Scientist: The surface this antibody Fv covers is a mostly helical patch on a DUF1104 domain-containing protein from Campylobacterales.

The target, possibly a single domain of that protein: MKIIIAFLLACTISFAKTDYSEMSTQELIAIMGYVKKSEENKFNNELRSRIPTMNEKEKKEYLKNKKKQNK

The starting Fv: VH: QVQLVQSGAEVKKPGASVKVSCKASGYTFTDHYIHWVRQAPGQGLEWMGYIDPNSGDTSYHQNFKDRVTMTRDTSISTAYMELSRLRSDDTAVYYCARSLGKEVADLLFDIWGQGTTVTVSS VL: DIVMSQSPSSLSASVGDRVTITCKSSQSLYDSEWDLEMLAWYQQKPGKSPKLLIYWADVLHSGVPDRFSGSGSGTDFTLTISSLQPEDFATYYCQQAYDGATFGQGTKLEIK

Structure prediction before any mutation:
Amino acid sequence: MKIIIAFLLACTISFAKTDYSEMSTQELIAIMGYVKKSEENKFNNELRSRIPTMNEKEKKEYLKNKKKQNK
Amino acid sequence: QVQLVQSGAEVKKPGASVKVSCKASGYTFTDHYIHWVRQAPGQGLEWMGYIDPNSGDTSYHQNFKDRVTMTRDTSISTAYMELSRLRSDDTAVYYCARSLGKEVADLLFDIWGQGTTVTVSS
Amino acid sequence: DIVMSQSPSSLSASVGDRVTITCKSSQSLYDSEWDLEMLAWYQQKPGKSPKLLIYWADVLHSGVPDRFSGSGSGTDFTLTISSLQPEDFATYYCQQAYDGATFGQGTKLEIK
């Protein structure tokens, strides 16, 4: 379910728009690793700006996805 | 509007104490640390320590830990910094500052008070 | 304490110029758990409190104009103003957030 939703979100973002400020923190976390290279800086700037307000579940998911990307 | 409002200027004699207040508004007081940073005339910024308003726990820089006490009153969203045994080289503007967040954002200062000038002279 | 050294100590520039200020730390500011550089930049105008510009080396703080940018890693960091405006004449401080807080000595940016 989450993987399918994340792929659909990534597809629509790629075709429609790339305004990450309109996405929720959970949506941003869900597409970590799927953003095209030309958008990575803009995406990462928005996502990192959310870190101070993440709840514990969001922080755990962010760190899990970050570790996966760095491997 | 998120802001920190500090108490007014103080003139003190060497050996006295000063207590500066920092009233927070526009945000949940217990969700952010309150830091204290001072700036001597014509000098840079010197971090003194912080208080977690939720727990009351403090951490002080080694240079101040024997003379500084940081407290808070959550019922009025106010933090306090008291510096004792004042010397002439304690003359500075004293700022309170809010952390951007906790954990990895706990030492990033996104909101600052207007500063409180403390002058120590004989 | 981690020592922070800024360069230059002062500079003069004209409106429209590209300005670069550097900051060096006595040890790495990299946090491997979060994959973040624990470095911030502040602007301070005379008689005013500091204002956060950049945190984690390259994250622009809310409300800060995009002519400000940060870069660097480890021990070497840079603040860049791409096209200097009249309101940018101020003193700039870097600050490490890795172990306590330590500020650089400041860089005073003056109008030419």
């Amino acid at each position: 379910m989450k993987i399918i939703i994340a792929f659909l979100l990534a597809c629509t973002i790629s075709f429609a728009k790339t305004d990450y400020s309109e996405m929720s923190t959970q949506e941003l976390i869900a597409i970590m690793g799927y953003v095209k290279k030309s958008e990575e800086n803009k995406f990462n700037n928005e996502l990192r700006s959310r870190i101070p307000t993440m709840n514990e579940k969001e922080k755990k998911e962010y760190l899990k996805n970050k570790k996966k990307q760095n491997k | 509007q998120v802001q920190l409002v500090q108490s007014g200027a103080e003139v003190k004699k060497p050996g006295a104490s000063v207590k500066v207040s920092c009233k927070a508004s526009g945000y949940t007081f217990t969700d952010h640390y309150i830091h204290w940073v001072r700036q001597a005339p014509g000098q840079g910024l010197e971090w003194m320590g912080y208080i977690d308003p939720n727990s009351g726990d403090t951490s002080y820089h080694q240079n101040f830990k024997d003379r500084v006490t940081m407290t808070r009153d959550t019922s009025i969203s106010t933090a306090y910094m008291e510096l004792s045994r004042l010397r002439s080289d304690d003359t500075a503007v004293y700022y309170c500052a809010r952390s951007l967040g906790k954990e990895v954002a706990d030492l990033l200062f996104d909101i600052w008070g207007q500063g409180t000038t403390v002058t120590v002279s004989s | 304490d981690i020592v922070m050294s800024q360069s230059p100590s002062s500079l003069s520039a004209s409106v429209g110029d590209r300005v670069t200020i550097t900051c060096k730390s006595s040890q790495s500011l990299y946090d491997s758990e979060w994959d973040l550089e624990m470095l911030a930049w502040y602007q301070q105008k005379p008689g005013k409190s500091p204002k956060l510009l950049i945190y984690w080396a390259d994250v622009l703080h809310s409300g800060v104009p995009d002519r400000f940018s940060g870069s660097g890693s480890g021990t070497d960091f840079t603040l860049t103003i791409s096209s200097l405006q009249p309101e940018d004449f101020a003193t700039y401080y870097c600050q490490q957030a890795y172990d306590g807080a330590t500020f650089g000595q400041g860089t005073k940016l003056e109008i030419k």

How do they meet?

Colleague: All structures and binding effects here are inferred by computation, not observed. HC and LC mark the antibody's heavy and light chains, each numbered sequentially, and unprefixed residues are the target's. HC Leu100 and HC Ala105 rest on Pro52, while LC Trp34 lies against Ile51, Lys59, Tyr62 and Leu63. Salt bridges join HC Glu103 to Lys59, LC Asp35 to Lys66 and LC Asp58 to Arg48.

Scientist: The first step is HC Gly101Ala/Val104Asn, where the old CDR-H3 residues graze Pro52 and Ile51, respectively. What happens?

Colleague: It is strongly disfavored by the calculation, so the start remains the running best. No reliable pose emerges. Lost flexibility or lost hydrophobic character could be responsible, but the mutations cannot be separated.

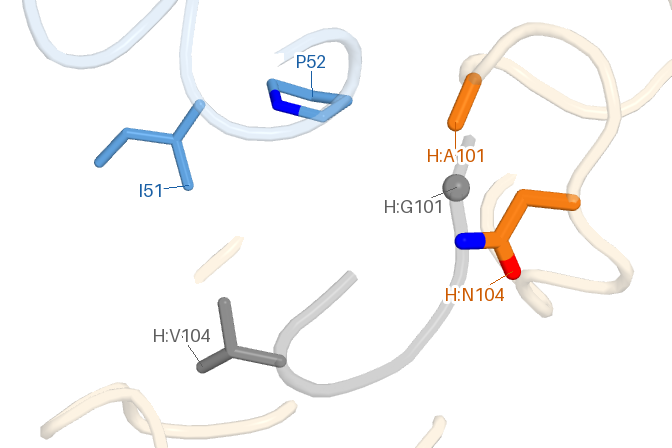
HC Gly101Ala/Val104Asn near Ile51 and Pro52, with old side chains gray, new ones orange and target residues blue. Only one of the repeated predictions is pictured each time, with dashes for its possible hydrogen bonds; only those that persist from model to model count as bonds in the text.

Scientist: What about HC Leu100Tyr, replacing the leucine on Pro52?

Colleague: It is inferior by the score and is dropped. The complex is too uncertain for contacts to explain why.

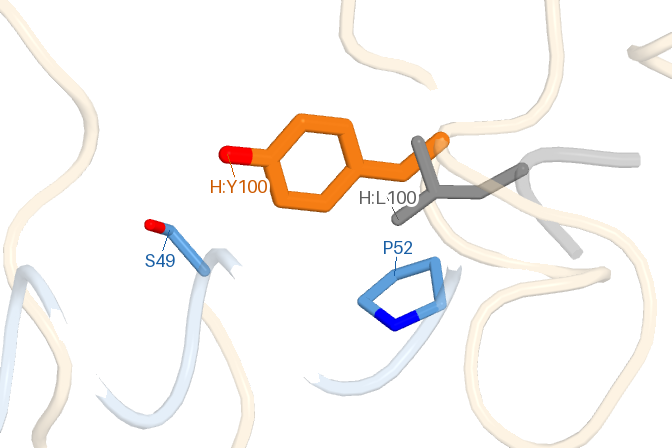
HC Leu100Tyr near Ser49 and Pro52.

Scientist: HC Ala105 also leans on Pro52. How does HC Ala105Val fare?

Colleague: It is predicted to be harmful, so alanine stays. The antibody has no dependable placement, perhaps because a branched side chain needs more room.

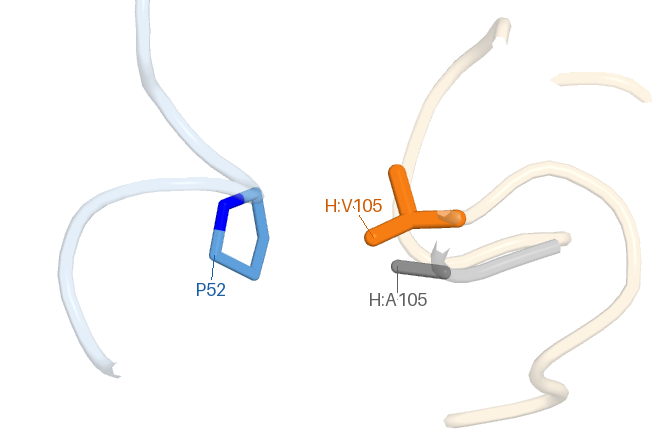
HC Ala105Val beside Pro52.

Scientist: Next is HC Ile34Met/LC Ala97Val, in CDR-H1 and CDR-L3. Neither old residue steadily touches the target.

Colleague: The pair is predicted to boost binding and becomes the running best. The new residues make no steady contact either, but LC Leu36 now reaches Ile51. One or both may adjust how the loops sit.

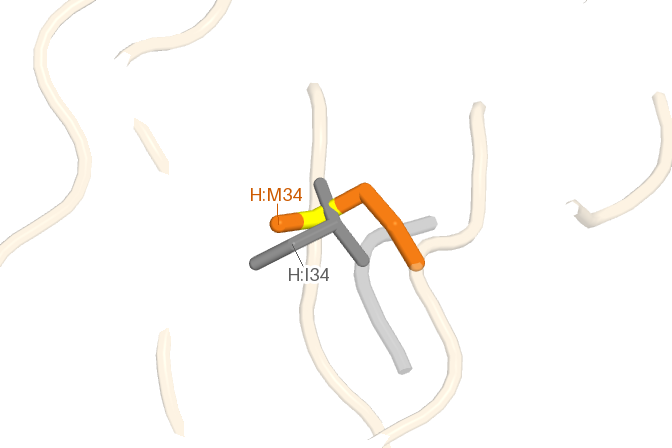
HC Ile34Met, with no target residue near enough to draw.

Scientist: And HC His32Asn/Glu103Asp? The CDR-H1 histidine has no stable contact. The glutamate lies against Lys59 and forms a salt bridge with it, close to the like-charged Glu56.

Colleague: This is far superior by the score, and both mutations carry forward. HC Asp103 keeps the bridge without the packing, still near Glu56, while HC Asn32 stays off the target. LC Asp58 gains a backbone hydrogen bond to Asn45, and LC Val59 leaves Arg48. The shorter acid may seat the antibody better, though either mutation could be responsible.

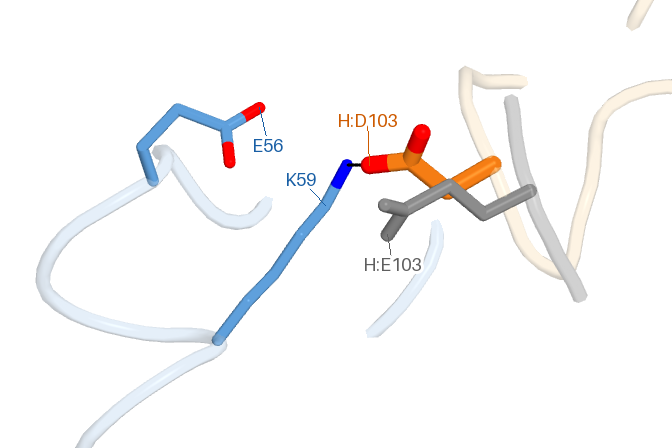
HC Glu103Asp with Glu56 and Lys59.

Scientist: Now take HC Ala105Leu/LC Tyr55Ser. Both old residues rest on Pro52, and the framework tyrosine also hydrogen-bonds to the Ser49 backbone.

Colleague: The pair is predicted to diminish binding greatly and is discarded. Leucine reaches Ile51 and Pro52, but serine has no steady contact. LC Trp56 loses its packing against Arg48, and LC Asp58 its bond to Asn45. Crowding by leucine or removal of the ring may shift the interface.

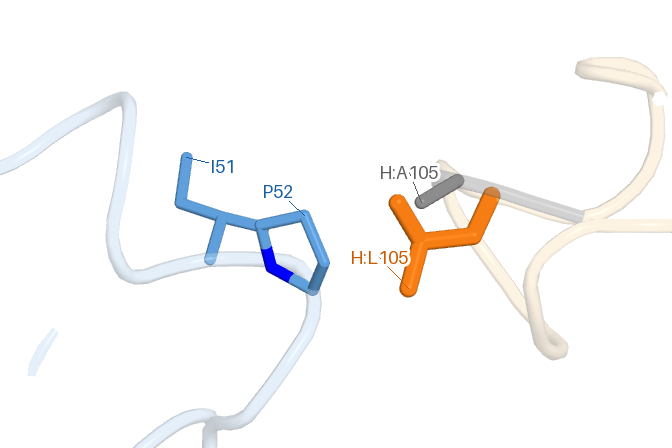
HC Ala105Leu with Ile51 and Pro52.

Scientist: What of HC Leu100Glu/Gly101Glu, where leucine lies on Pro52 and glycine brushes it?

Colleague: It is far inferior by the score, leaving the running best unchanged. No convincing pose appears. Two carboxylates probably make poor neighbors for a nonpolar proline ring.

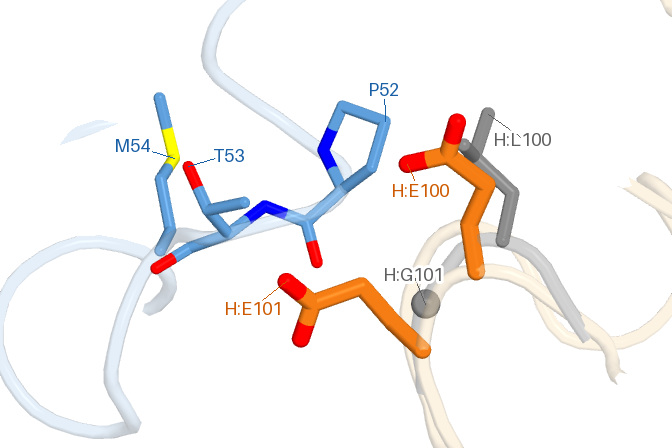
HC Leu100Glu/Gly101Glu laid onto the earlier pose, with Pro52, Thr53 and Met54.

Scientist: HC Asp103Asn neutralizes the acid that bridges to Lys59 and sits near Glu56. How does that balance out?

Colleague: It is predicted to be very harmful, so aspartate stays. Asparagine only skims Lys59. LC Val59 regains Arg48, but LC Leu36 leaves Ile51, and the backbone hydrogen bonds from LC Trp34 to Tyr62 and LC Asp58 to Asn45 disappear. Since size hardly changes, the salt bridge appears to outweigh any repulsion from Glu56.

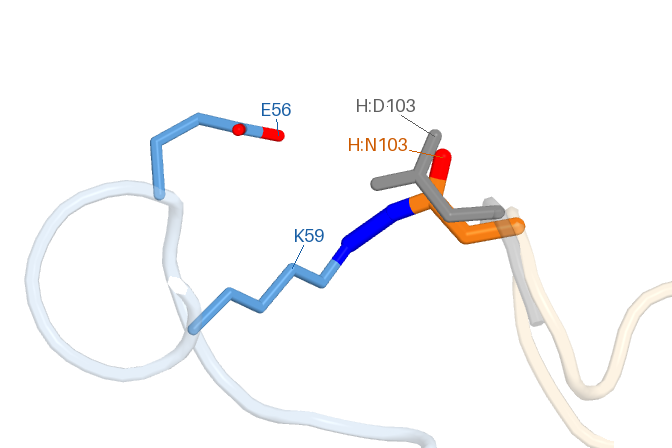
HC Asp103Asn with Glu56 and Lys59.

Scientist: HC Leu100Tyr comes up again, with the leucine still on Pro52. What happens on this background?

Colleague: Here it is favored by the calculation and joins the running best. Tyrosine lies against Pro52, and aromatic rings often pair well with proline. Since the same mutation was disfavored at the start, its benefit seems to depend on some of the mutations adopted since.

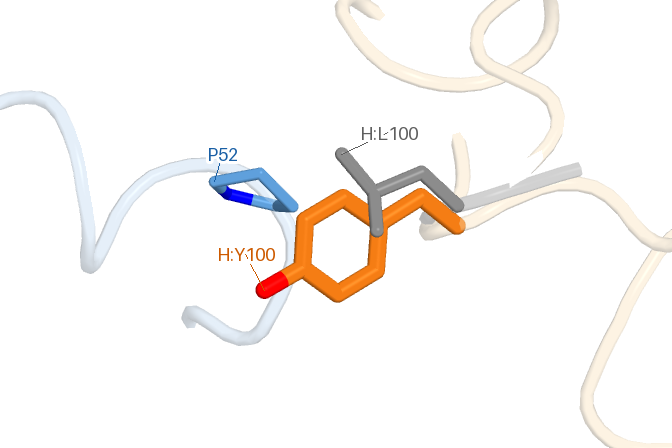
HC Leu100Tyr beside Pro52.

Scientist: And LC Asp31Asn, at a CDR-L1 position with no lasting target contact?

Colleague: It is predicted to be harmless but no improvement, and is not kept. Asparagine also stays clear of the target, suggesting this charge matters little.

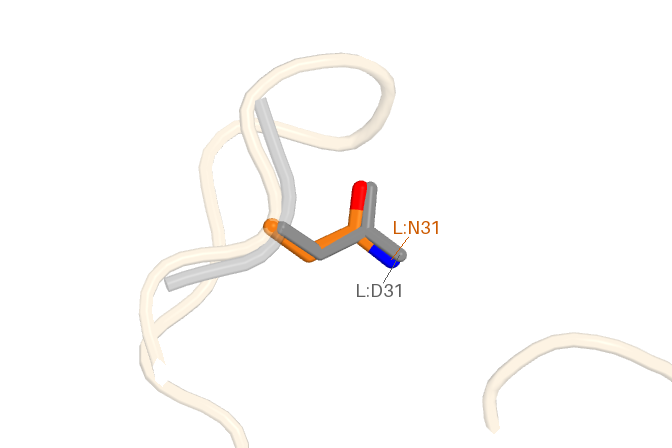
LC Asp31Asn, with no target residue near enough to draw.

Scientist: HC Lys102 lightly touches Pro52 and Lys59. What does HC Lys102Phe do?

Colleague: It is predicted to diminish binding, so lysine remains. Phenylalanine makes the same faint contacts, which leaves the loss unexplained.

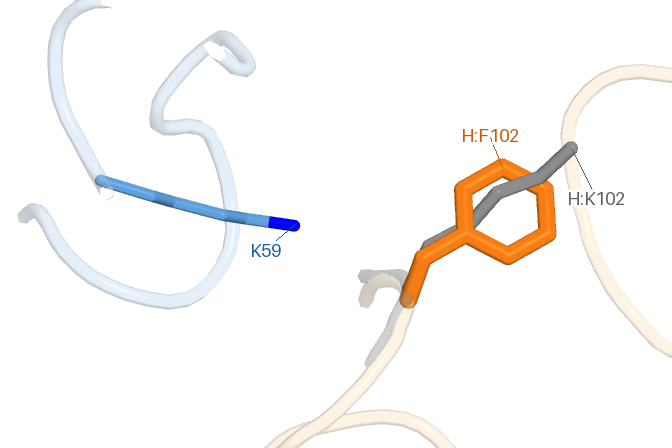
HC Lys102Phe near Lys59.

Scientist: How about HC Gly101Asp, at the glycine that grazes Pro52?

Colleague: The calculation strongly disfavors it, and glycine stays. The pose becomes unreliable. The loop may need glycine's small size or its backbone freedom.

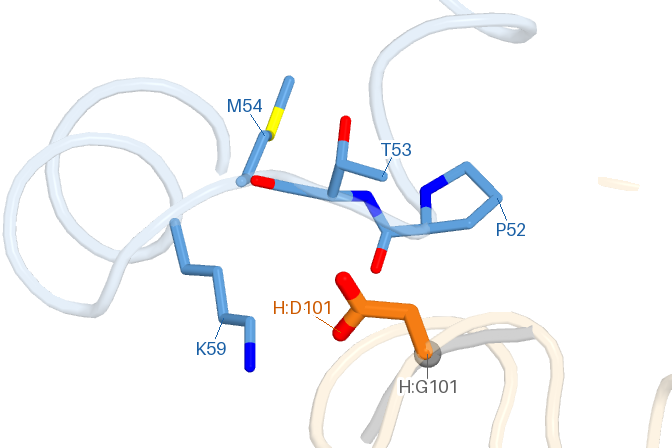
HC Gly101Asp laid onto the earlier pose, with Pro52, Thr53, Met54 and Lys59.

Scientist: Then comes HC Tyr100Leu/Val104Met, changing the ring on Pro52 and the valine that brushes Ile51.

Colleague: That is inferior by the score and is set aside. Both replacements keep those contacts. LC Trp56 gains Ile51 and Pro52, but LC Tyr55 loses its hold on Ser49 and Pro52. That trade may be costly, though neither mutation is isolated.

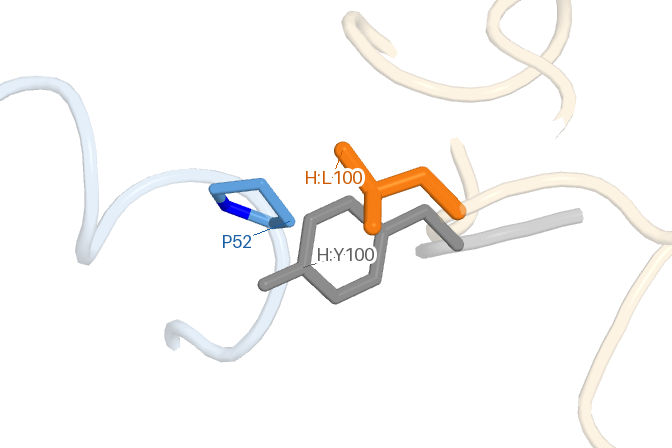
HC Tyr100Leu beside Pro52.

Scientist: What about HC Asp103Arg/LC Glu33Trp? The aspartate pairs with Lys59, and the CDR-L1 glutamate rests against Leu63.

Colleague: The combination is predicted to be very harmful and is rejected. It yields no trustworthy pose. Arginine would plausibly repel Lys59, while tryptophan's share is unknown.

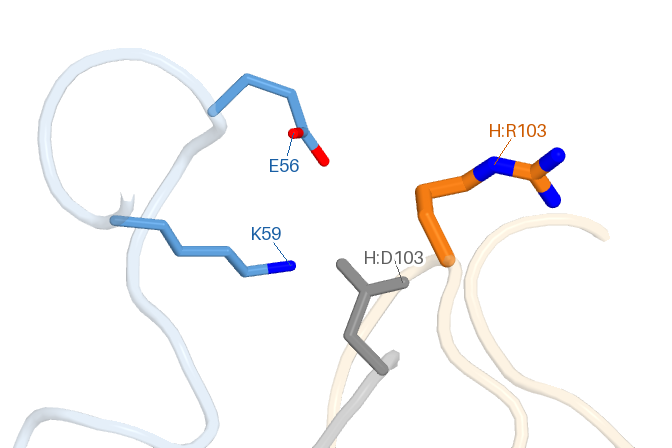
HC Asp103Arg laid onto the earlier pose, with Glu56 and Lys59.

Scientist: And HC Tyr100Leu/LC Asp99Asn, changing the tyrosine on Pro52 and a CDR-L3 aspartate with no steady contact?

Colleague: It is disfavored by the calculation, so neither is kept. Leucine still meets Pro52 and asparagine stays off the target, but LC Trp56 loses its hydrogen bond to the Arg48 backbone. Both steps restoring leucine lose ground, consistent with a preference for tyrosine on this background.

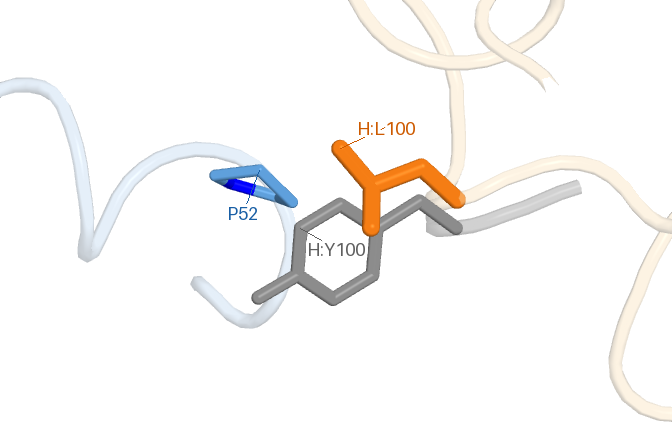
HC Tyr100Leu with Pro52.

Scientist: HC Tyr100Trp/Lys102Ile changes that tyrosine along with the lysine skimming Pro52 and Lys59. What follows?

Colleague: Binding is predicted to diminish sharply, and the running best stands. Tryptophan covers Pro52 and Thr53, and LC Val59 meets Arg48, while isoleucine has no stable contact. The larger ring or the missing lysine may cost more than the added contacts provide.

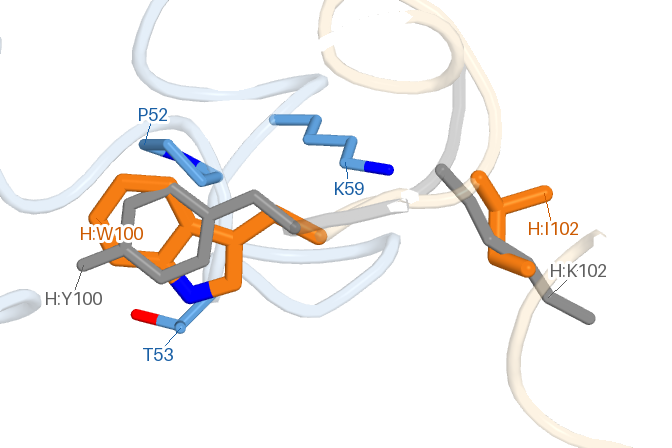
HC Tyr100Trp/Lys102Ile with Pro52, Thr53 and Lys59.

Scientist: In CDR-L2, LC Val59 now lies against Ser49. How does LC Val59Ile compare?

Colleague: It is about level by the score, so valine stays. Isoleucine touches Asn45, Arg48 and Ser49, and LC Trp56 adds a backbone hydrogen bond to Arg48 and contact with Pro52. More contacts need not mean a better design.

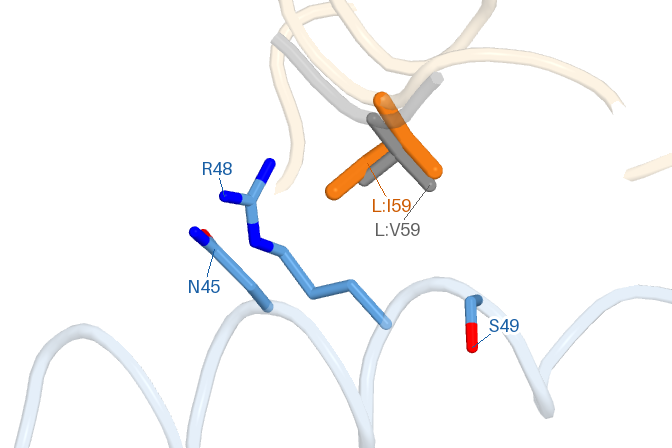
LC Val59Ile with Asn45, Arg48 and Ser49.

Scientist: What about HC Asn32Ser/Gly101Ser? The asparagine has no steady contact, and the glycine just reaches Pro52.

Colleague: It is predicted to be harmful and is not adopted. HC Ser32 stays off the target, and HC Ser101 still grazes Pro52. LC Asp58 gains a hydrogen bond to Asn45, but LC Glu33 leaves Leu63. This fits a preference for glycine, although the other mutation may contribute.

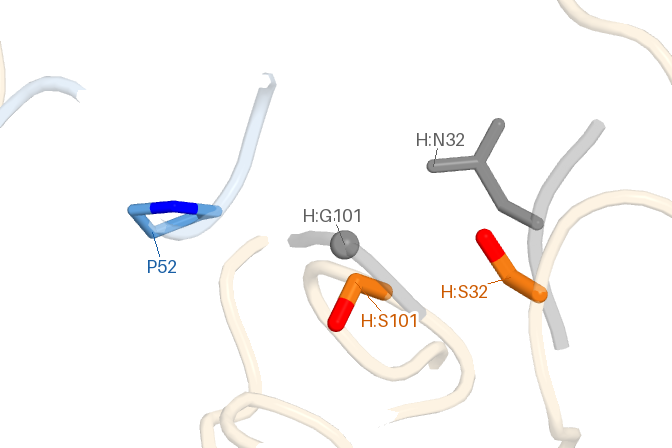
HC Asn32Ser/Gly101Ser, with Pro52 drawn.

Scientist: Which design is best overall?

Colleague: The one carrying HC His32Asn/Ile34Met/Leu100Tyr/Glu103Asp and LC Ala97Val. It is far superior to the start by the score, and its interface is confidently predicted.

Its sequence: VH: QVQLVQSGAEVKKPGASVKVSCKASGYTFTDNYMHWVRQAPGQGLEWMGYIDPNSGDTSYHQNFKDRVTMTRDTSISTAYMELSRLRSDDTAVYYCARSYGKDVADLLFDIWGQGTTVTVSS VL: DIVMSQSPSSLSASVGDRVTITCKSSQSLYDSEWDLEMLAWYQQKPGKSPKLLIYWADVLHSGVPDRFSGSGSGTDFTLTISSLQPEDFATYYCQQVYDGATFGQGTKLEIK

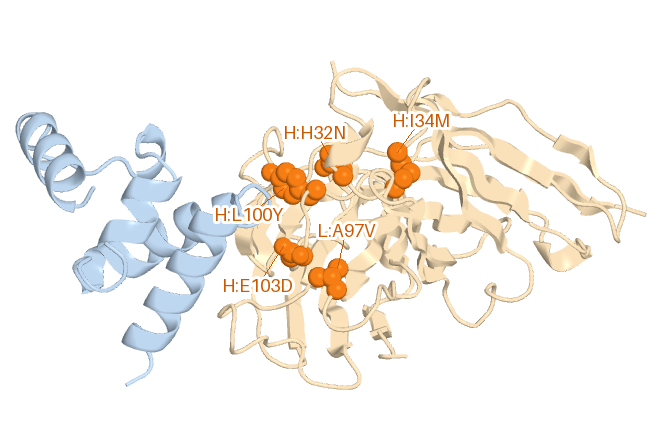
The whole final complex, with the target pale blue, the binder pale orange and side chains that differ from the start as orange spheres.

Scientist: So what does this target want from a binder?

Colleague: The predictions favor acids facing its basic residues: HC Asp103 at Lys59, where the evidence is most direct, along with LC Asp35 at Lys66 and LC Asp58 at Arg48. Around Pro52, they favor a small HC Ala105 and the rings of LC Tyr55 and HC Tyr100, the last only with the earlier adopted mutations present. LC Trp34 spreads across Ile51, Lys59, Tyr62 and Leu63, while LC Leu36 and LC Trp56 cover Arg48. Those three and the two light-chain acids are never varied, so their roles rest on modelled contacts alone.

The predictions also favor keeping HC Gly101 and HC Lys102, although both hardly touch the target. They argue against neutralizing or reversing the charge of HC Asp103, enlarging HC Ala105, or placing acids against Pro52.